# Side-chain swaps in a nanobody designed against an archaeal ferredoxin

The target is a ferredoxin from a Candidatus Woesearchaeota archaeon, possibly a single domain of the full protein.

Target sequence: MGKKYKIIYDKKGCIGGTICADVAPDFWKMEGDIATLTKPSAQKNEEYEELIIDEKDLQINIEAAEGCPVYVIKIIDLETGEQIVPKPR

Starting nanobody (VHH): QVQLVETGGGLVQPGGSLKLSCAASGSSSPFDYMGWYRQAPGKQRELVATMLGDRPTISEDSVKGRFTISRDNAKNTVYLQMNSLKPEDTAVYYCNALSFDSDRTLYWGQGTQVTVSS

Backbone model:
């Protein structure tokens, strides 16, 4: 069983940047001024979006999340429960 | 300073039920994301359930239909209702939580022991 990670995304903190969609267009697109996850398996509501990804997709989404200085995108290692992005202080 | 405290563990017979609580102190607002993990002796920690906002997810096939995650925002508390308990559910159960606001920290509780034995 491959390692799994969860992207969690706080839509109300989004400041309208396009970096995640530019870096990882397979996972992120812009709907108006707000980024949104593209995959059909993503779970979404008015406040949050979440998506489970495999290890092969981890690095590109780390890059997308790190492109946003307010850290509205976080990535959690589902096996350990640890926060990958942002790194803990 | 934020602390998470798990309660509700104990010794229960197979087929029994327990409700775990994870209460937060030192935070003025509800957490955005909470999770329950468990670790049996000699095994790696494993995810049981998460909650993002009010959206629950049960991750283990062996607990689907038996465990339910819920929350009470007024008490800043997350729960794990465990029904039809089996000896395989014996473990230390941990909660974790985070907020998107200004917090870069993922908080962990110290755990509560659940033992299912006749």
């Amino acid at each position: 069983m491959g390692k799994k990670y969860k992207i969690i995304y706080d839509k109300k903190g989004c400041i309208g940047g396009t970096i995640c969609a530019d870096v990882a267009p397979d996972f992120w697109k812009m709907e108006g001024d707000i980024a949104t996850l593209t995959k059909p398996s993503a779970q979404k509501n008015e406040e949050y979006e979440e998506l489970i990804i495999d290890e092969k997709d981890l690095q590109i989404n780390i890059e997308a999340a790190e492109g946003c200085p307010v850290y509205v995108i976080k990535i959690i290692d589902l096996e350990t429960g640890e926060q990958i992005v942002p790194k803990p202080r | 300073q934020v602390q998470l405290v798990e309660t509700g563990g104990g010794l229960v017979q197979p087929g029994g039920s327990l409700k775990l609580s994870c209460a937060a102190s030192g935070s003025s607002s509800p957490f955005d994301y909470m999770g329950w993990y468990r670790q049996a002796p000699g095994k790696q920690r494993e995810l049981v359930a998460t909650m993002l906002g009010d959206r629950p997810t049960i991750s283990e096939d062996s607990v689907k239909g038996r465990f339910t995650i819920s929350r009470d925002n007024a008490k800043n508390t997350v729960y794990l209702q465990m029904n039809s308990l089996k000896p395989e559910d014996t473990a230390v159960y941990y909660c974790n939580a985070l907020s998107f606001d200004s917090d870069r920290t993922l908080y962990w509780g110290q755990g509560t022991q659940v033992t299912v034995s006749s």

The site combines strand residues of the target, including K6, I8, Y48, E50, K74 and I76, with loops around Q43 and from L78 onward. It mixes hydrophobic surface with charged side chains and exposed backbone, and meets the nanobody's three binding loops (CDRs) and part of its framework.

All structures and affinity outcomes here are computed predictions, with no measurements behind them. Each mutant is made from and compared with the reference, the best design so far. All swaps are in the binder, and numbering is sequential along each chain rather than following an antibody scheme.

## 1. L52I

L52I is expected to reduce affinity sharply. In CDR2, L52 rests against target I8, Y48 and E50, whereas the mutant cannot be placed reliably on the target. Isoleucine is similarly hydrophobic but branches closer to the backbone, which suggests that shape matters here.

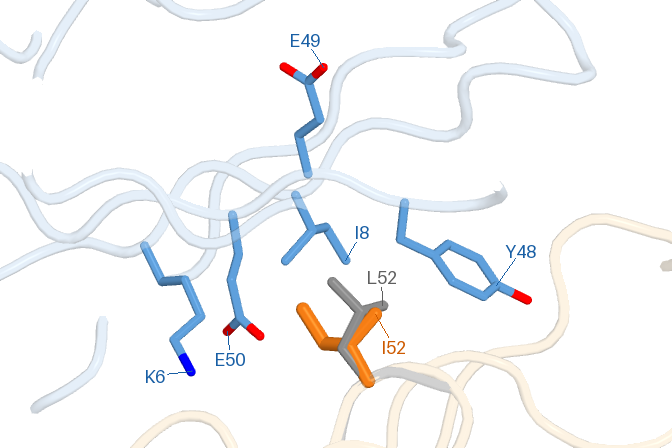
L52I, laid onto the earlier design's pose near target I8, Y48 and E50, with the old side chain gray, the new one orange and target residues blue. Dashes in these pictures mark polar contacts in a single prediction; the discussion ignores those that don't recur across predictions.

## 2. Y33S

With Y33S, the modelled interaction gets much weaker. The CDR1 tyrosine covers target I8 and I76, and no dependable binding arrangement emerges without it. Serine is probably too small and polar to cover this hydrophobic patch.

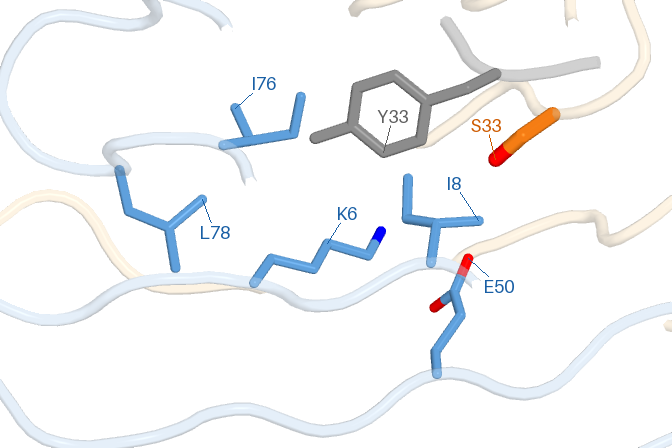
Y33S beside target K6, I8 and I76.

## 3. L52P

L52P greatly weakens the modelled interaction. Leucine's fit against target I8, Y48 and E50 gives way to an uncertain placement of the binder. Proline has less reach and restricts the backbone, and either property could disturb CDR2.

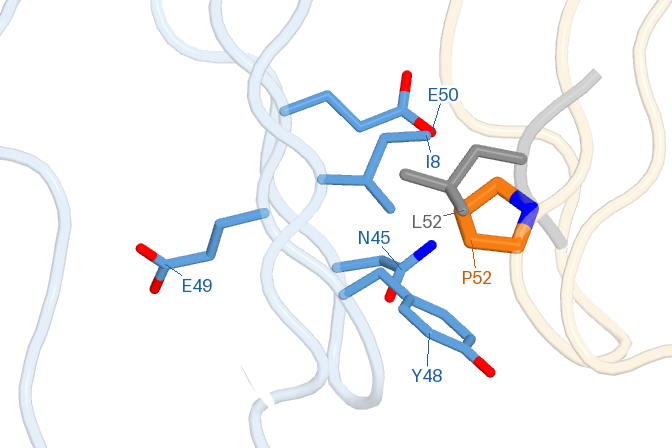
L52P with target I8, Y48 and E50.

## 4. G53A+R104K

A large loss of affinity is predicted for G53A+R104K. In the reference, G53 of CDR2 grazes target Y48, while R104 of CDR3 lies against target Y71 and P86 and hydrogen-bonds through its backbone to target Q83. The mutant has no reliable docked structure, and the effects of the swaps cannot be separated.

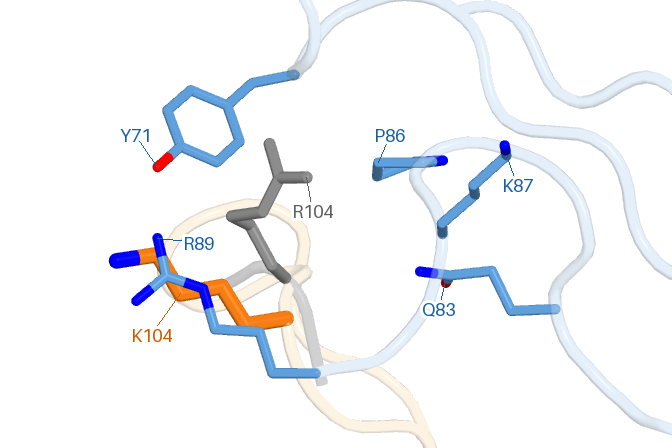
R104K near target Y71, Q83 and P86.

## 5. R55E

R55E leaves predicted affinity essentially unchanged, so the starting design remains the reference. In CDR2, R55 touches and hydrogen-bonds to target Q43, whereas glutamate only brushes target N45. Binder T57 gains a hydrogen bond to target K6, which may compensate, or the arginine may simply contribute little.

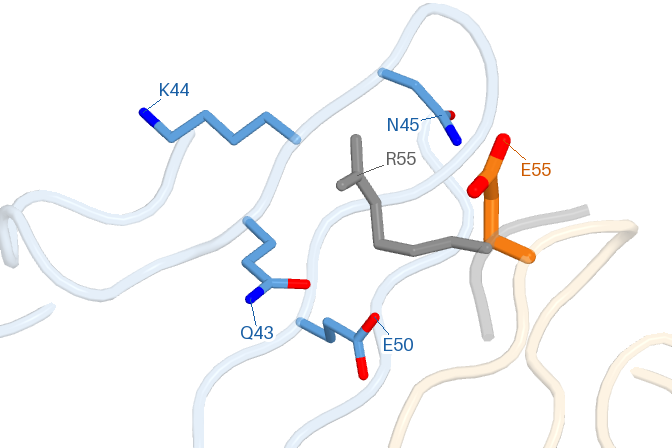
R55E beside target Q43 and N45.

## 6. R55L+L106S

R55L+L106S is expected to enhance affinity greatly and becomes the reference. Binder L55 gives up arginine's hydrogen bond but spreads across target Q43, K44, N45, Y48 and E49. In CDR3, L106 lies against target E82 and Q83, while serine only skims Q83. Elsewhere, binder Y33 gains a hydrogen bond to target K6, and binder N96 loses its bond to target G81.

Leucine plausibly suits the aromatic ring and the nonpolar stretches of nearby target side chains. Neither swap is tested alone, however, so the gain belongs to the pair.

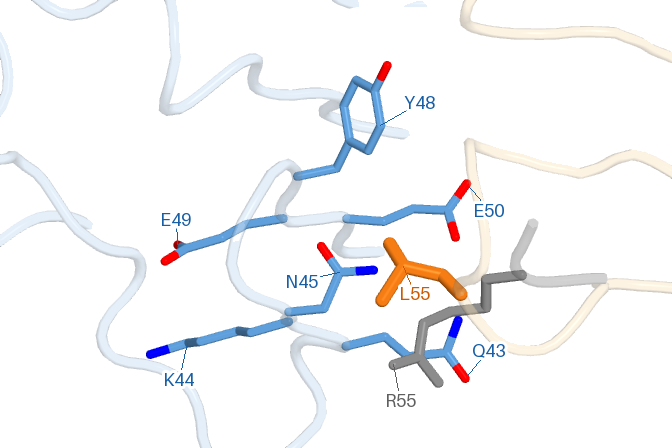
R55L among target Q43, K44, N45, Y48 and E49.

## 7. T105N

The modelled interaction gets stronger with T105N, which is carried forward. This CDR3 position trades contact with target P88 for a hydrogen bond to the backbone of target R89, probably helped by the longer reach of asparagine's amide. Salt bridges also shift: binder D32 gains one with target K12, and binder R45 loses one with target E82.

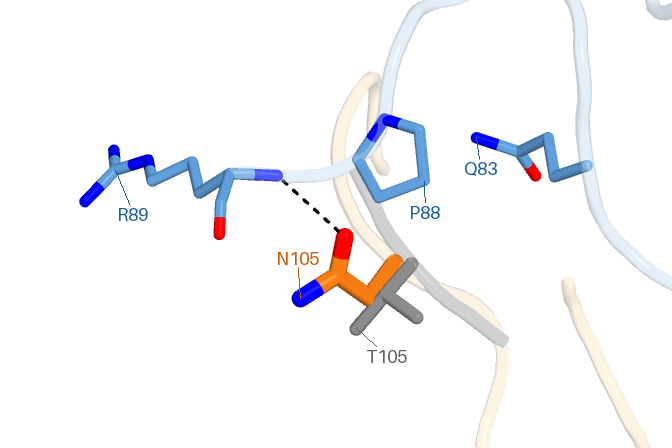
T105N next to target P88 and R89.

## 8. D101S+D103G

D101S+D103G makes no appreciable difference to predicted affinity and is not retained. Neither aspartate nor serine at CDR3 position 101 holds a steady contact. Binder D103 grazes target K74, and glycine forms a backbone hydrogen bond to it. An added hydrogen bond therefore need not bring a net gain.

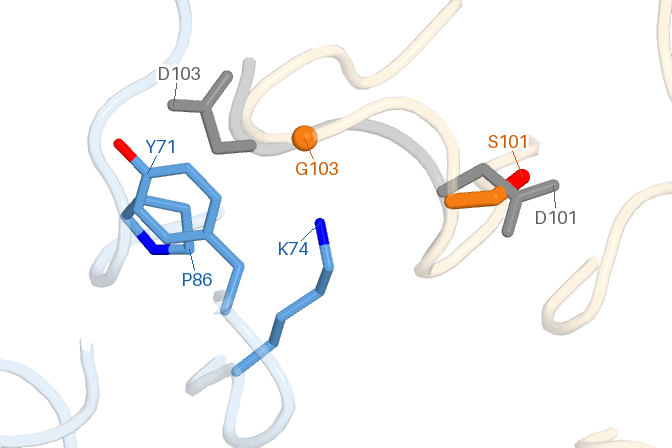
D101S+D103G with target Y71, K74 and P86.

## 9. S99G

S99G is expected to enhance affinity and joins the reference. In CDR3, serine's marginal contact with target K74 becomes a hydrogen bond from the glycine backbone. Glycine may let the loop adopt a shape suited to that bond. The gain comes despite lost contacts, including that of binder L98 with target I8.

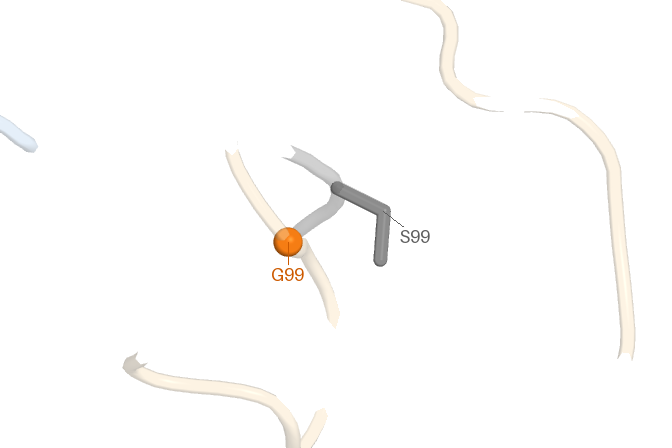
S99G, with no target residue close enough to be drawn.

## 10. D54Q

D54Q makes the modelled interaction much weaker. Both side chains at this CDR2 position scarcely reach target N45, so local contacts do not explain the result. The effect may be indirect, as binder Y33 loses its hydrogen bond to target K6 and the framework contacts rearrange.

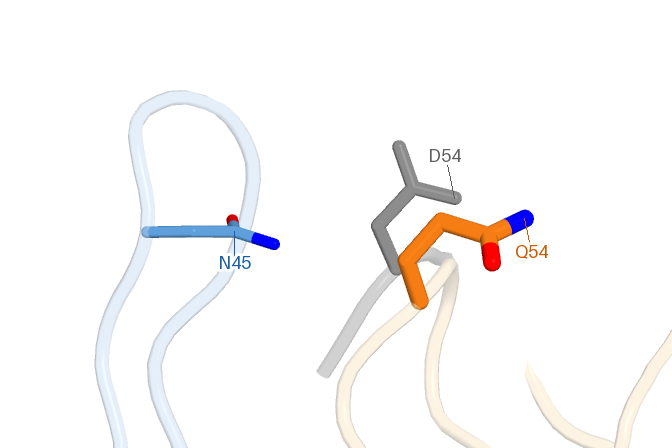
D54Q near target N45.

## 11. T50W+R104K

Predicted affinity falls steeply with T50W+R104K. In CDR2, tryptophan replaces threonine's hydrogen bond to target K6 with packing against K6, I76 and L78. Binder R104 lies along target Y71, P86 and R89 and hydrogen-bonds with Q83 and K87, whereas lysine makes only glancing contacts. Either the added bulk or the loss of arginine's broad guanidinium group could be responsible.

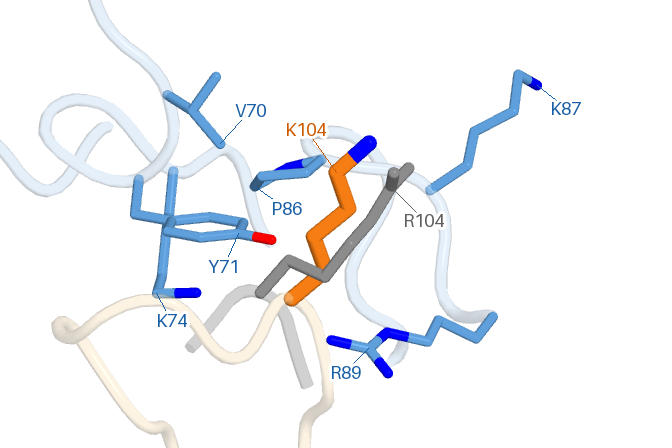
R104K among target Y71, P86, K87 and R89.

## 12. S106A

S106A is expected to reduce affinity. Binder S106 sits against target Q83 in the reference, but alanine keeps no lasting contact. The small polar hydroxyl seems to suit the neighboring glutamine better than a bare methyl group does, although no hydrogen bond is seen.

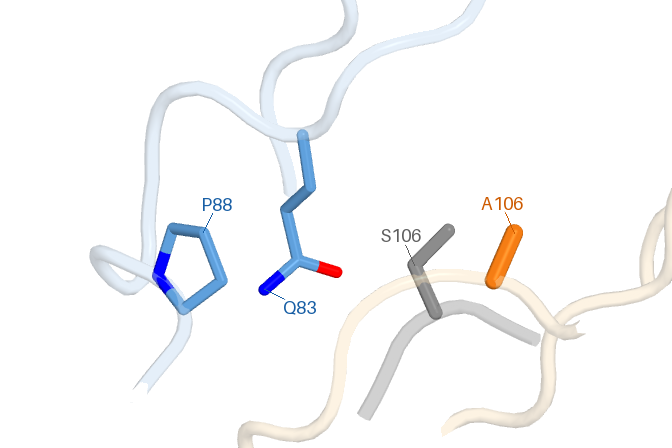
S106A beside target Q83 and P88.

## 13. D32Y

The modelled interaction gets weaker with D32Y. In CDR1, aspartate touches and hydrogen-bonds to target Y48, while tyrosine contacts target Y48 and K74 without that bond. Binder L55 also loses contact with target K44, N45 and Y48, suggesting that the larger ring unsettles nearby packing.

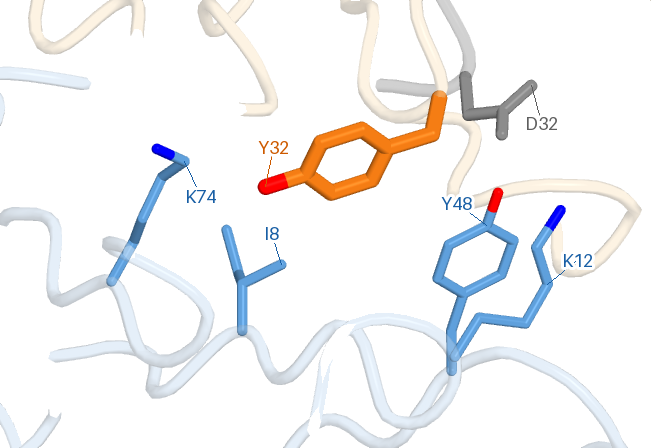
D32Y with target K12, Y48 and K74.

## 14. L55S+S106F

L55S+S106F is expected to reduce affinity severely. In the reference, binder L55 covers target Q43, K44, N45 and Y48, and binder S106 meets target Q83. The mutant yields no trustworthy complex. Lost nonpolar surface in CDR2 and crowding in CDR3 are both possible causes.

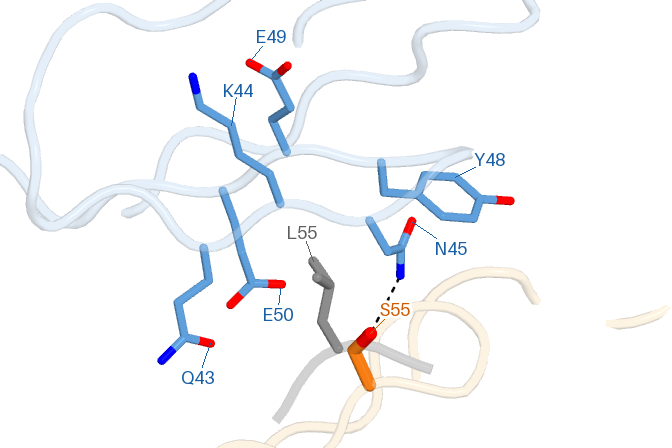
L55S near target Q43, K44, N45 and Y48.

## 15. G53V+L98F

G53V+L98F leaves the modelled interaction far weaker. Valine makes fuller contact with target Y48 than glycine does, and CDR3 position 98 shifts from target K74 to I76 and Q83. Binder Y33 loses its hydrogen bond to target K6. The extra bulk may displace existing contacts, though neither swap can be singled out.

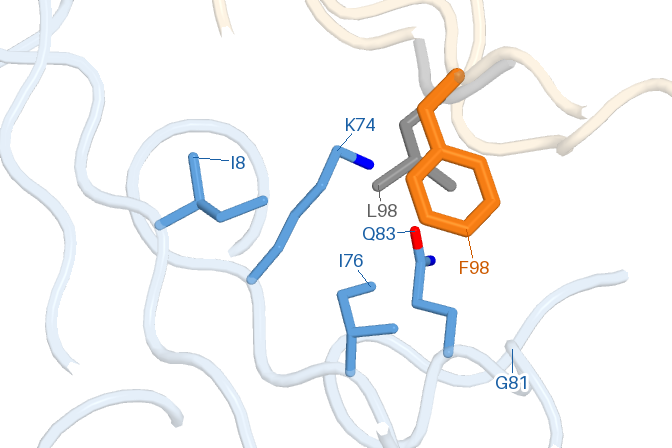
L98F among target K74, I76 and Q83.

## 16. D32M+L98Q

For D32M+L98Q, the expected reduction in affinity is large. Methionine still touches target Y48 but lacks aspartate's hydrogen bond. Glutamine gives up leucine's contact with target K74, instead meeting I76 and bonding to the backbone of G81. The bond from binder Y33 to target K6 also disappears, and the new contacts apparently fail to compensate.

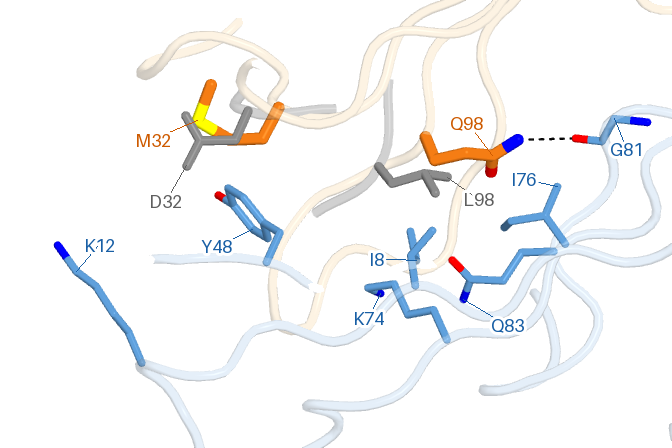
D32M+L98Q with target Y48, K74, I76 and G81.

## 17. N105R

N105R weakens the modelled interaction greatly. Asparagine's hydrogen bond to the backbone of target R89 is lost, and arginine finds no stable partner. A long, positive side chain is probably ill-suited to a target tail that already carries K87 and R89.

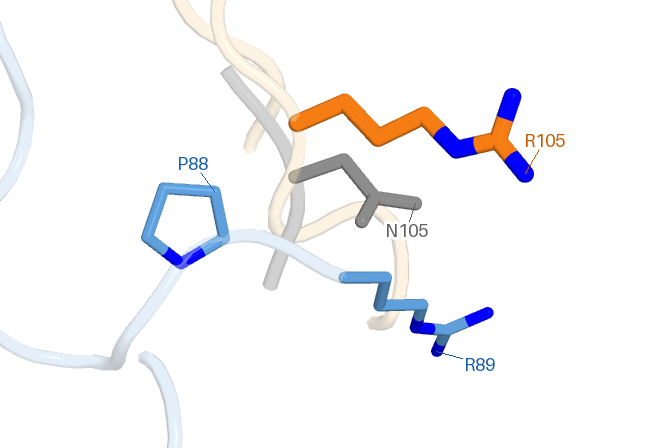
N105R beside target P88 and R89.

## 18. D54Q+N105M

D54Q+N105M is predicted to reduce affinity sharply. Binder position 54 still only brushes target N45. Methionine lies against target E82, Q83 and P88 but lacks asparagine's bond to R89. Because D54Q alone causes a large predicted loss, methionine's own effect is unresolved.

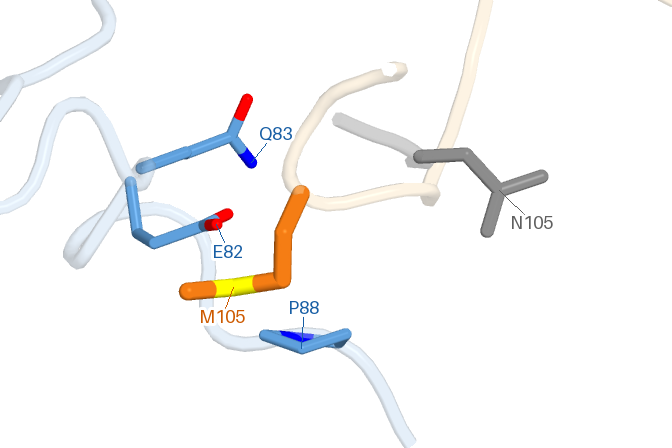
N105M near target E82, Q83 and P88, with the old binder laid onto the new pose.

## What this target wants from a binder

The best design overall is mutant 9, which carries R55L+S99G+T105N+L106S. Its interface is modelled with confidence, and its predicted interaction is much stronger than that of the starting nanobody.

Final sequence: QVQLVETGGGLVQPGGSLKLSCAASGSSSPFDYMGWYRQAPGKQRELVATMLGDLPTISEDSVKGRFTISRDNAKNTVYLQMNSLKPEDTAVYYCNALGFDSDRNSYWGQGTQVTVSS

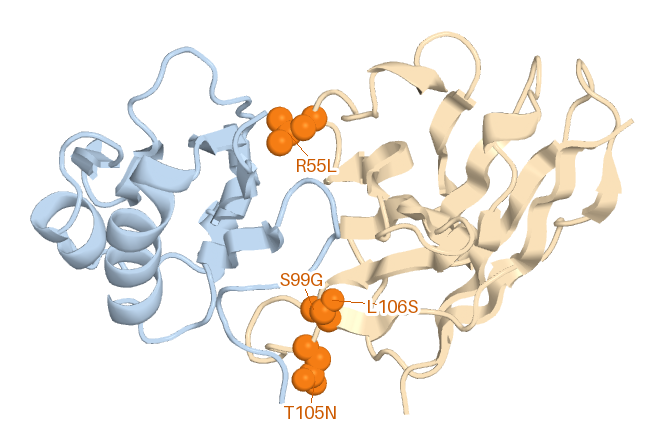
The final complex, with the target pale blue, the binder pale orange and side chains that differ from the start shown as orange spheres.

The predictions favor aromatic and aliphatic cover over the target's strands, supplied by binder Y33, L52, L98 and F100 around target I8, Y48 and K74. Short polar side chains border this patch, with binder D32 bonding to target Y48 and binder T50 to target K6. Framework residues Y37, L47 and W108 meet the target loop from L78 to G81. These framework positions and F100 are untested, while T50 and L98 change only in pairs.

At the edges, the models favor leucine at binder position 55 together with serine at 106, glycine at 99 for a backbone bond to target K74, and asparagine at 105 to reach the backbone of target R89. Binder R104 spans target Y71 and the C-terminal tail, and both double mutants containing lysine there fare poorly.

The predictions argue against reshaping binder L52, shrinking Y33, replacing D54 with glutamine, removing the S106 hydroxyl, or placing tyrosine at 32 or arginine at 105. Overall, they favor closely fitting hydrophobic groups and well-placed polar contacts over added bulk.